The target was the Antitoxin Xre/MbcA/ParS-like toxin-binding domain-containing protein.

Target sequence: MGITPTIGTVHAETSRMDFREIVRRLNASLGAAMVSALAGAKDPKASYRWQKENGTIPSDASQARILLAHRAWMMVSDVDGEQVARQWFLGANPWLDEISPVEAIHQDRFKAVIDAAEAMSSGGYNG

Starting minibinder: MDPQRLRILEREPGLRVSPFYRQVLLVLLNYYVDAGEEPTREEFLDLMGGVQFADPDRAWRDFIAALREVVAQ

Predicted structure:
């Protein structure tokens, strides 16, 4: 009877399952090539693999970008709905010097993206 | 960077997008050139699903045309 690394494997897969659901939802909202790109992956299909139960795990930097994207998505969509959040993510943003939130996340401008999402969510933008 | 492939994408009217999304299209183009494959319409639009193409069918056809032009060279 061999000793297996079951404990470590189960722990890692539990963490990947929560993250994998985040990737799946972002892929459905933004498209897999966009999610791969904002995360900094060279392979435009990488995010399909990240969403699969037995798929690869992205780098720590890619995970941080995906988690930040999900946080910003939730901030906007909880207030204004998914269609508005999608348009917000992909459109030029005046709080981001006229680049999109997707592009800003790719550039690691995390604080700026969250500040822009807060402004959108809390704002009297449409007075 | 591949300036010739980028120019091929830039001239396709169905693929007029911002410069960042054009770089994403270039990455996708290079992927399919290396794979020796063409995406189906569904696969292409799934990959680019967040982009609001004015005409999604034309975007796919123009991407295929660009891909075939690169492969023919």
């Amino acid at each position: 009877m061999g000793i297996t690394p079951t404990i470590g494997t189960v722990h890692a897969e539990t963490s990947r399952m929560d993250f994998r659901e985040i990737v799946r939802r972002l892929n459905a909202s933004l498209g897999a090539a966009m999610v791969s790109a904002l995360a900094g992956a060279k392979d435009p299909k990488a995010s399909y693999r990240w969403q699969k139960e037995n798929g690869t795990i992205p780098s720590d930097a890619s995970q941080a970008r995906i988690l930040l994207a999900h946080r910003a998505w939730m901030m906007v969509s909880d207030v204004d709905g998914e269609q508005v959040a999608r348009q917000w993510f992909l459109g030029a943003n005046p709080w981001l010097d006229e680049i999109s939130p997707v592009e800003a996340i790719h550039q690691d401008r995390f604080k700026a993206v969250i500040d822009a999402a807060e402004a959108m969510s809390s704002g009297g933008y449409n007075g | 960077m591949d300036p010739q492939r980028l120019r091929i994408l830039e001239r396709e009217p169905g693929l007029r997008v911002s410069p960042f999304y054009r770089q994403v299209l270039l990455v996708l183009l290079n992927y399919y050139v290396d794979a020796g494959e063409e995406p189906t319409r569904e696969e292409f639009l799934d990959l680019m699903g967040g982009v609001q193409f004015a005409d999604p069918d034309r975007a796919w056809r123009d991407f295929i045309a660009a891909l075939r032009e690169v492969v023919a060279q």

All structures and outcomes here were computed, not measured, with each effect judged by comparing predicted interfaces.

The first round made the replacement E43R in the binder's third helix, and the variant ranked far lower than the start. Glu43 had formed a salt bridge with the target's Lys45, whereas with arginine no reliable binding arrangement emerged. Turning an attraction into a meeting of positive charges was the likely cause.

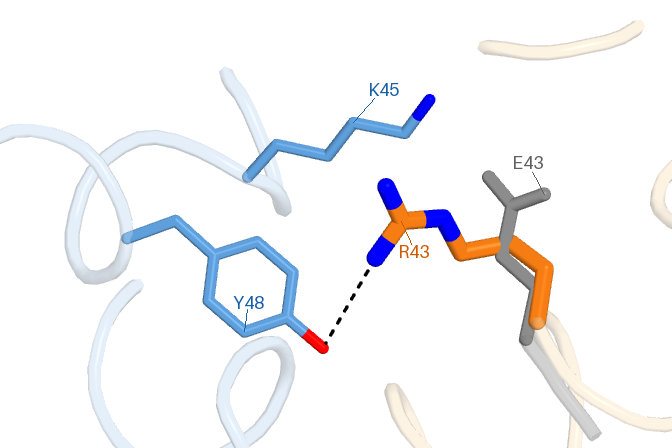
E43R beside the target's Lys45 and Tyr48, with the old side chain in gray, the new one in orange and target residues in blue. Throughout, dashed lines are the polar contacts of just the one model drawn; only those that persist from model to model count as bonds in the text.

F20K and E43Y together gave a much poorer predicted binder. Phe20, in the binder's second helix, had rested against the target's Val102, Glu103 and His106. The variant could not be placed with confidence, and losing either that aromatic packing or the Glu43 salt bridge might explain why.

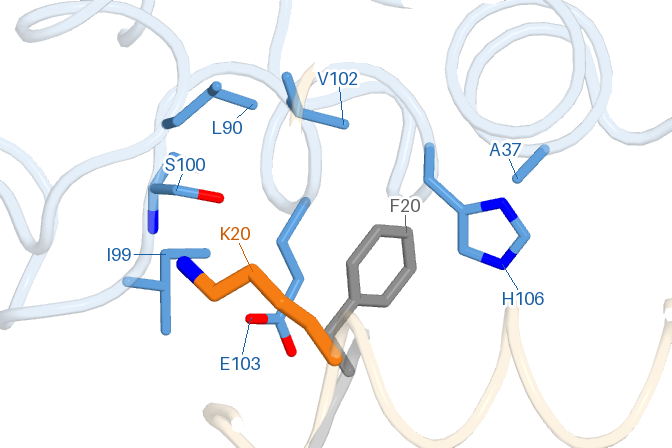
F20K, with the variant laid onto the earlier pose, near the target's Val102, Glu103 and His106.

D46H, in the third helix, left predicted binding about the same. Asp46 had only grazed the target's Gly31, Ala32 and Tyr48, while histidine lay against Tyr48 and hydrogen-bonded to it. Losses elsewhere may have offset this: the binder's Tyr32 gave up its hydrogen bond to target Lys45, and its Leu47 stopped packing against target Ala33. The start remained the working design.

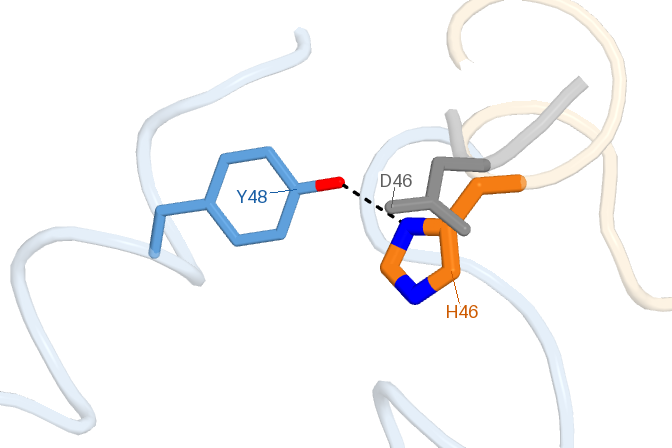
D46H next to the target's Tyr48.

Combining E43K with D46H was predicted to diminish binding sharply, and left no dependable model of the complex. Since D46H alone had been neutral, the lysine was the probable culprit. Like arginine, it put a positive charge where the target's Lys45 had met a negative one.

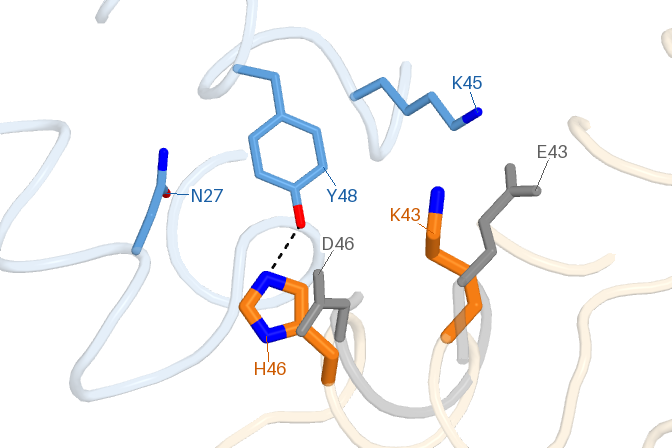
D46H and E43K with the target's Asn27, Lys45 and Tyr48.

The next round paired F20R with Y21M and ranked far lower. The binder's Tyr21 had packed against the target's Met34 and Leu90 and hydrogen-bonded to the Leu90 backbone. With both rings gone from the second helix, the binder's placement became uncertain, perhaps for lack of hydrophobic contact, though neither replacement could be blamed individually.

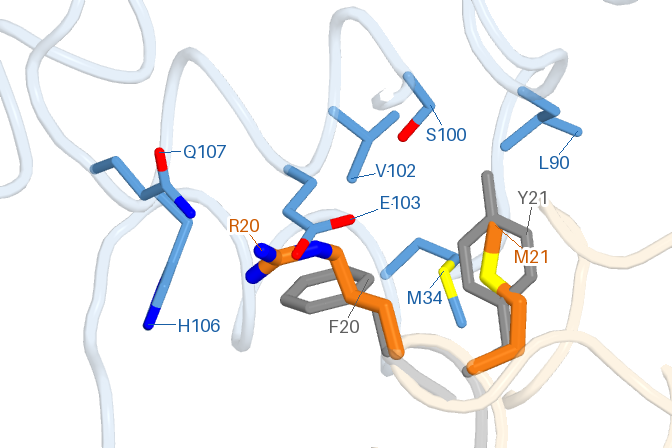
F20R and Y21M, with the variant laid onto the earlier pose, near the target's Met34, Leu90, Val102 and His106.

L28I, also in the second helix, was predicted to bind worse. Leucine had leaned on the target's Pro44, but isoleucine met Ala33 instead, and the binder lost both the Tyr21 hydrogen bond and the Glu43 salt bridge. Isoleucine branches closer to the backbone, so even this conservative change may have shifted how the helix sat.

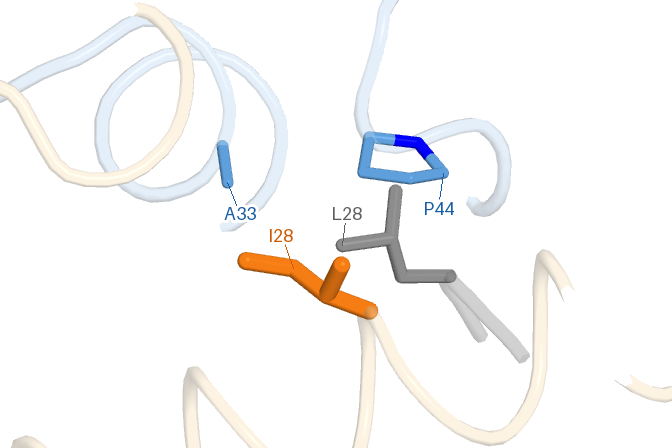
L28I with the target's Ala33 and Pro44.

M48R was predicted to destabilize the complex severely. Met48, in the binder's third helix, had touched the target's Met34, and the arginine variant found no convincing position. A charged group probably suited that nonpolar neighbour poorly.

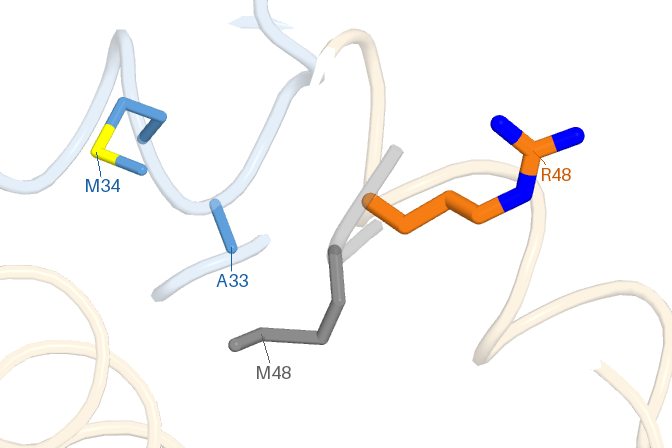
M48R near the target's Ala33 and Met34.

With Y32Q, the design ranked lower. Tyrosine had reached from the second helix to hydrogen-bond with the target's Lys45, while the shorter glutamine made no lasting contact. The binder's Tyr21 also lost its hydrogen bond, and new packing between its Phe20 and target Met34 apparently did not compensate.

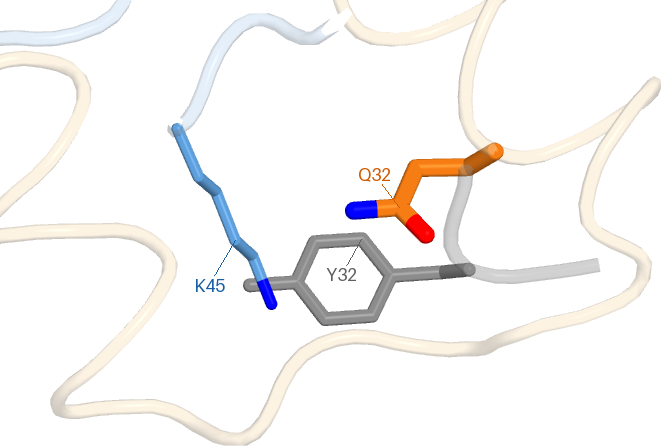
Y32Q beside the target's Lys45.

G49Q, in the loop after the third helix, produced a poorer predicted binder. Glycine had merely brushed the target's Leu30 and Gly31, whereas glutamine packed against Ala28 and hydrogen-bonded to its backbone. However, the binder's Leu47 lost its packing with target Ala33, suggesting that the new contact came at the cost of the neighbouring fit.

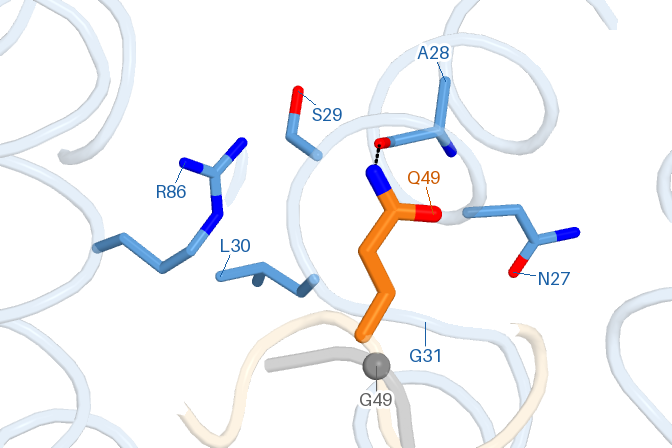
G49Q with the target's Ala28, Leu30 and Gly31.

L47Y was predicted to bind far worse. The binder's Leu47 had nestled among the target's Ala33, Lys45 and Tyr48, its backbone hydrogen-bonded to those of Ala32 and Ala33. Tyrosine yielded no trustworthy arrangement, plausibly because its ring could not fit while the backbones stayed so close.

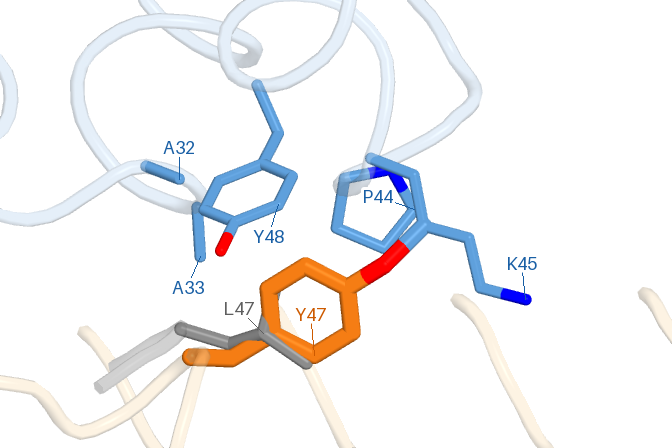
L47Y among the target's Ala32, Ala33, Lys45 and Tyr48.

V27N, in the second helix, was predicted to boost binding greatly. Valine had packed against the target's Pro44, while asparagine had no consistent partner on the target. Elsewhere, the binder's Phe20 gained contact with target Met34 and Ala37. The helix may have settled more favourably, although the contacts at position 27 did not themselves explain the gain. This variant became the working design.

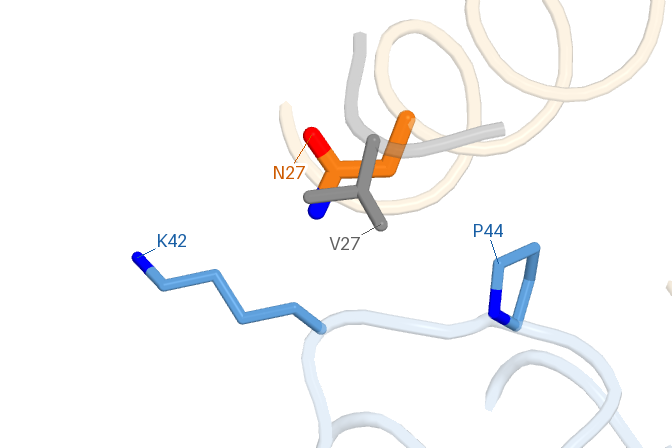
V27N near the target's Lys42 and Pro44.

Adding V24W and L47H to it gave a variant that ranked far lower. The binder's Val24 had sat against the target's Ala33 and Met34, and its Leu47 had also touched Ala33. The complex could no longer be modelled reliably. Tryptophan's bulk, histidine's polarity or both could have been responsible.

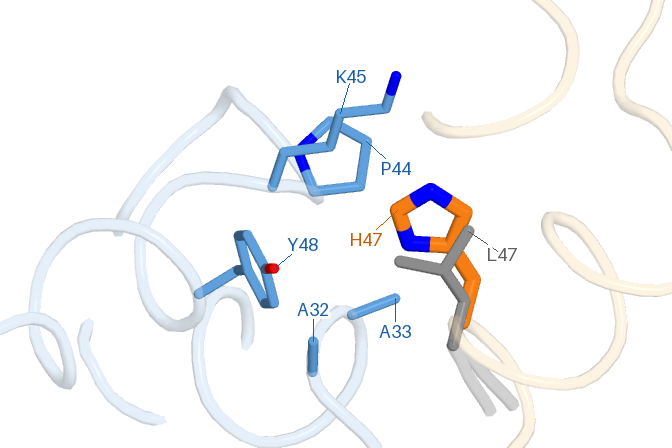
L47H among the target's Ala32, Ala33, Lys45 and Tyr48.

Q23F made no clear difference to the ranking. Gln23, in the second helix, had no stable hold on the target, and phenylalanine only skimmed the target's Ala37 and His106. A backbone hydrogen bond between the binder's Asp46 and target Ala32 was also lost. The ring seemed too peripheral to help, and it was not kept.

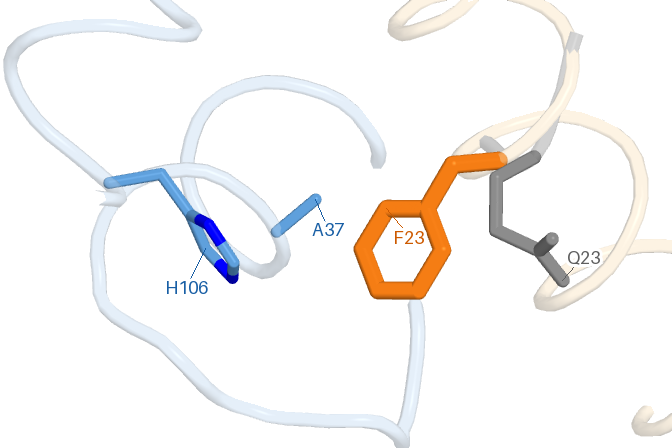
Q23F near the target's Ala37 and His106.

Y21V with Q52P made a better predicted binder. Valine kept Tyr21's contact with the target's Met34 but gave up Leu90. In the binder's loop, Gln52 had lightly touched target Gln83 and Arg86, while proline just reached Leu90. A smaller side chain at position 21 or a stiffer loop could have helped, and both replacements entered the working design.

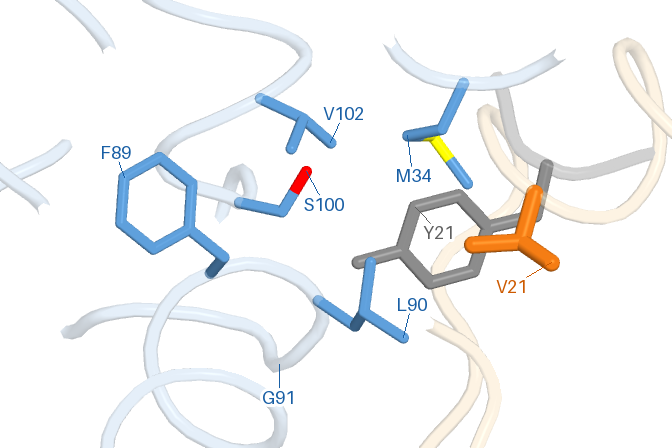
Y21V with the target's Met34, Leu90 and Val102.

The following round combined V21Y with G50Y and was predicted to diminish binding. The restored tyrosine packed against the target's Met34, as valine had. In the binder's loop, Gly50 had made a backbone hydrogen bond to target Leu30, but Tyr50 held no persistent contact. Either the extra bulk at position 21 or the loss of a flexible glycine could have mattered.

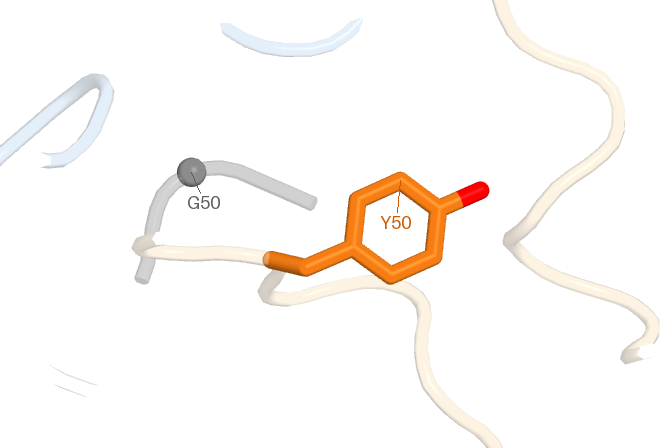
G50Y, with the old binder laid onto the new pose and no target residue near enough to draw.

V51A, in the same loop, was predicted to stabilize the complex. Valine had made only glancing contact with the target's Leu90, whereas alanine packed against Arg86. The binder's Pro52 now rested on target Leu90, and its Asn27 on target Lys42. Hydrogen bonds from the binder's Asp46 to target Tyr48 and from its Gly50 to target Leu30 disappeared, so closer packing seemed to outweigh them. Ala51 was carried forward.

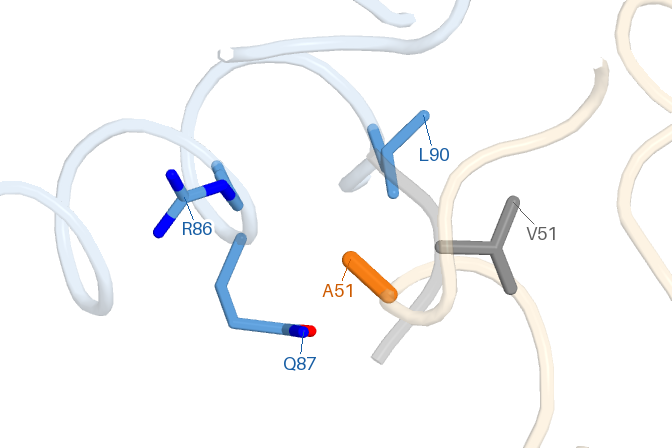
V51A with the target's Arg86, Gln87 and Leu90.

V21Y on its own ranked far lower than this working design. Valine had touched only the target's Met34, while tyrosine also reached Leu90 and Val102 and hydrogen-bonded to the Leu90 backbone. These added contacts did not explain the drop, though the larger ring may have hindered the seating of the rest of the binder. The comparison did isolate a preference for valine in this setting.

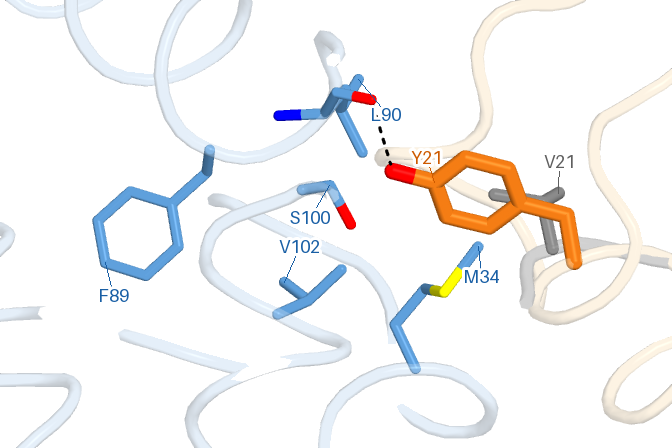
V21Y with the target's Met34, Leu90 and Val102.

L47R gave a much poorer predicted binder. Arginine retained the backbone hydrogen bond to the target's Ala33 but lost the one to Ala32, along with leucine's packing, and the binder's Asp46 also let go of Ala32. The new positive charge lay close to the target's Lys45, so repulsion probably compounded the poor fit.

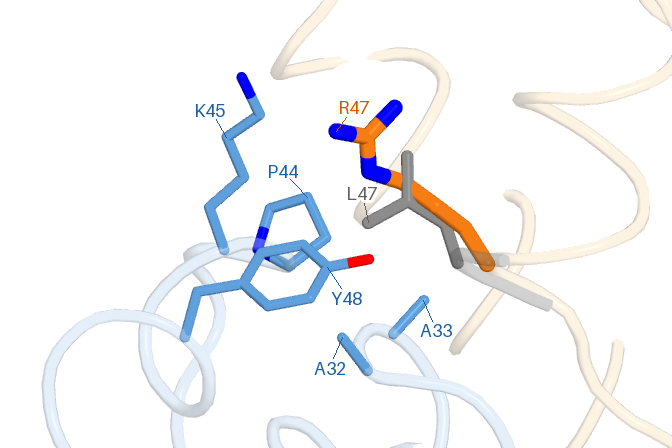
L47R among the target's Ala32, Ala33, Lys45 and Tyr48.

The best design overall carried Y21V, V27N, V51A and Q52P. It ranked far higher than the start, and its interface was predicted with confidence.

Final sequence: MDPQRLRILEREPGLRVSPFVRQVLLNLLNYYVDAGEEPTREEFLDLMGGAPFADPDRAWRDFIAALREVVAQ

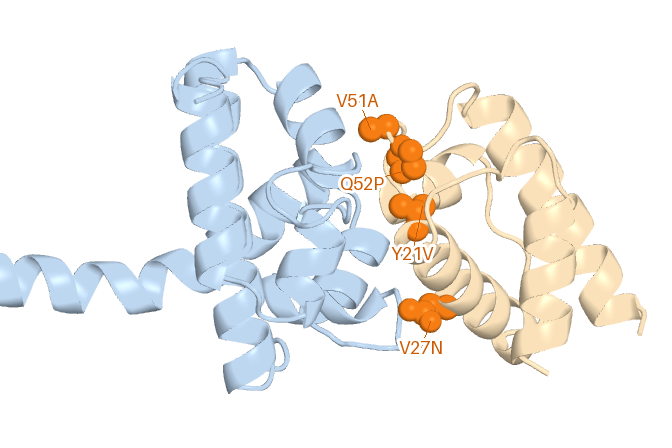
The whole final complex, with the target in pale blue, the binder in pale orange and side chains that differ from the start as orange spheres.

For this target, the predictions favored a binder with an acidic Glu43 facing target Lys45 and an aliphatic Leu47 tucked among target Ala33, Lys45 and Tyr48, supported by backbone hydrogen bonds to target Ala32 and Ala33. On the second helix, aromatic Phe20 covered the target's Ala37, Leu38, Val102, Glu103 and His106, and compact Val24 met its Ala33 and Met34, although neither binder position was changed alone. The binder's Leu28 and Tyr31 rested on target Pro44.

Elsewhere in the binder, the predictions preferred a small valine at 21, a polar asparagine at 27 and alanine at 51, alongside Pro52. They disfavored positive charge at 43, 47 or 48, tyrosine at 47, isoleucine at 28, and glutamine in place of Tyr32 or Gly49. Larger side chains that added contacts did not reliably improve predicted binding.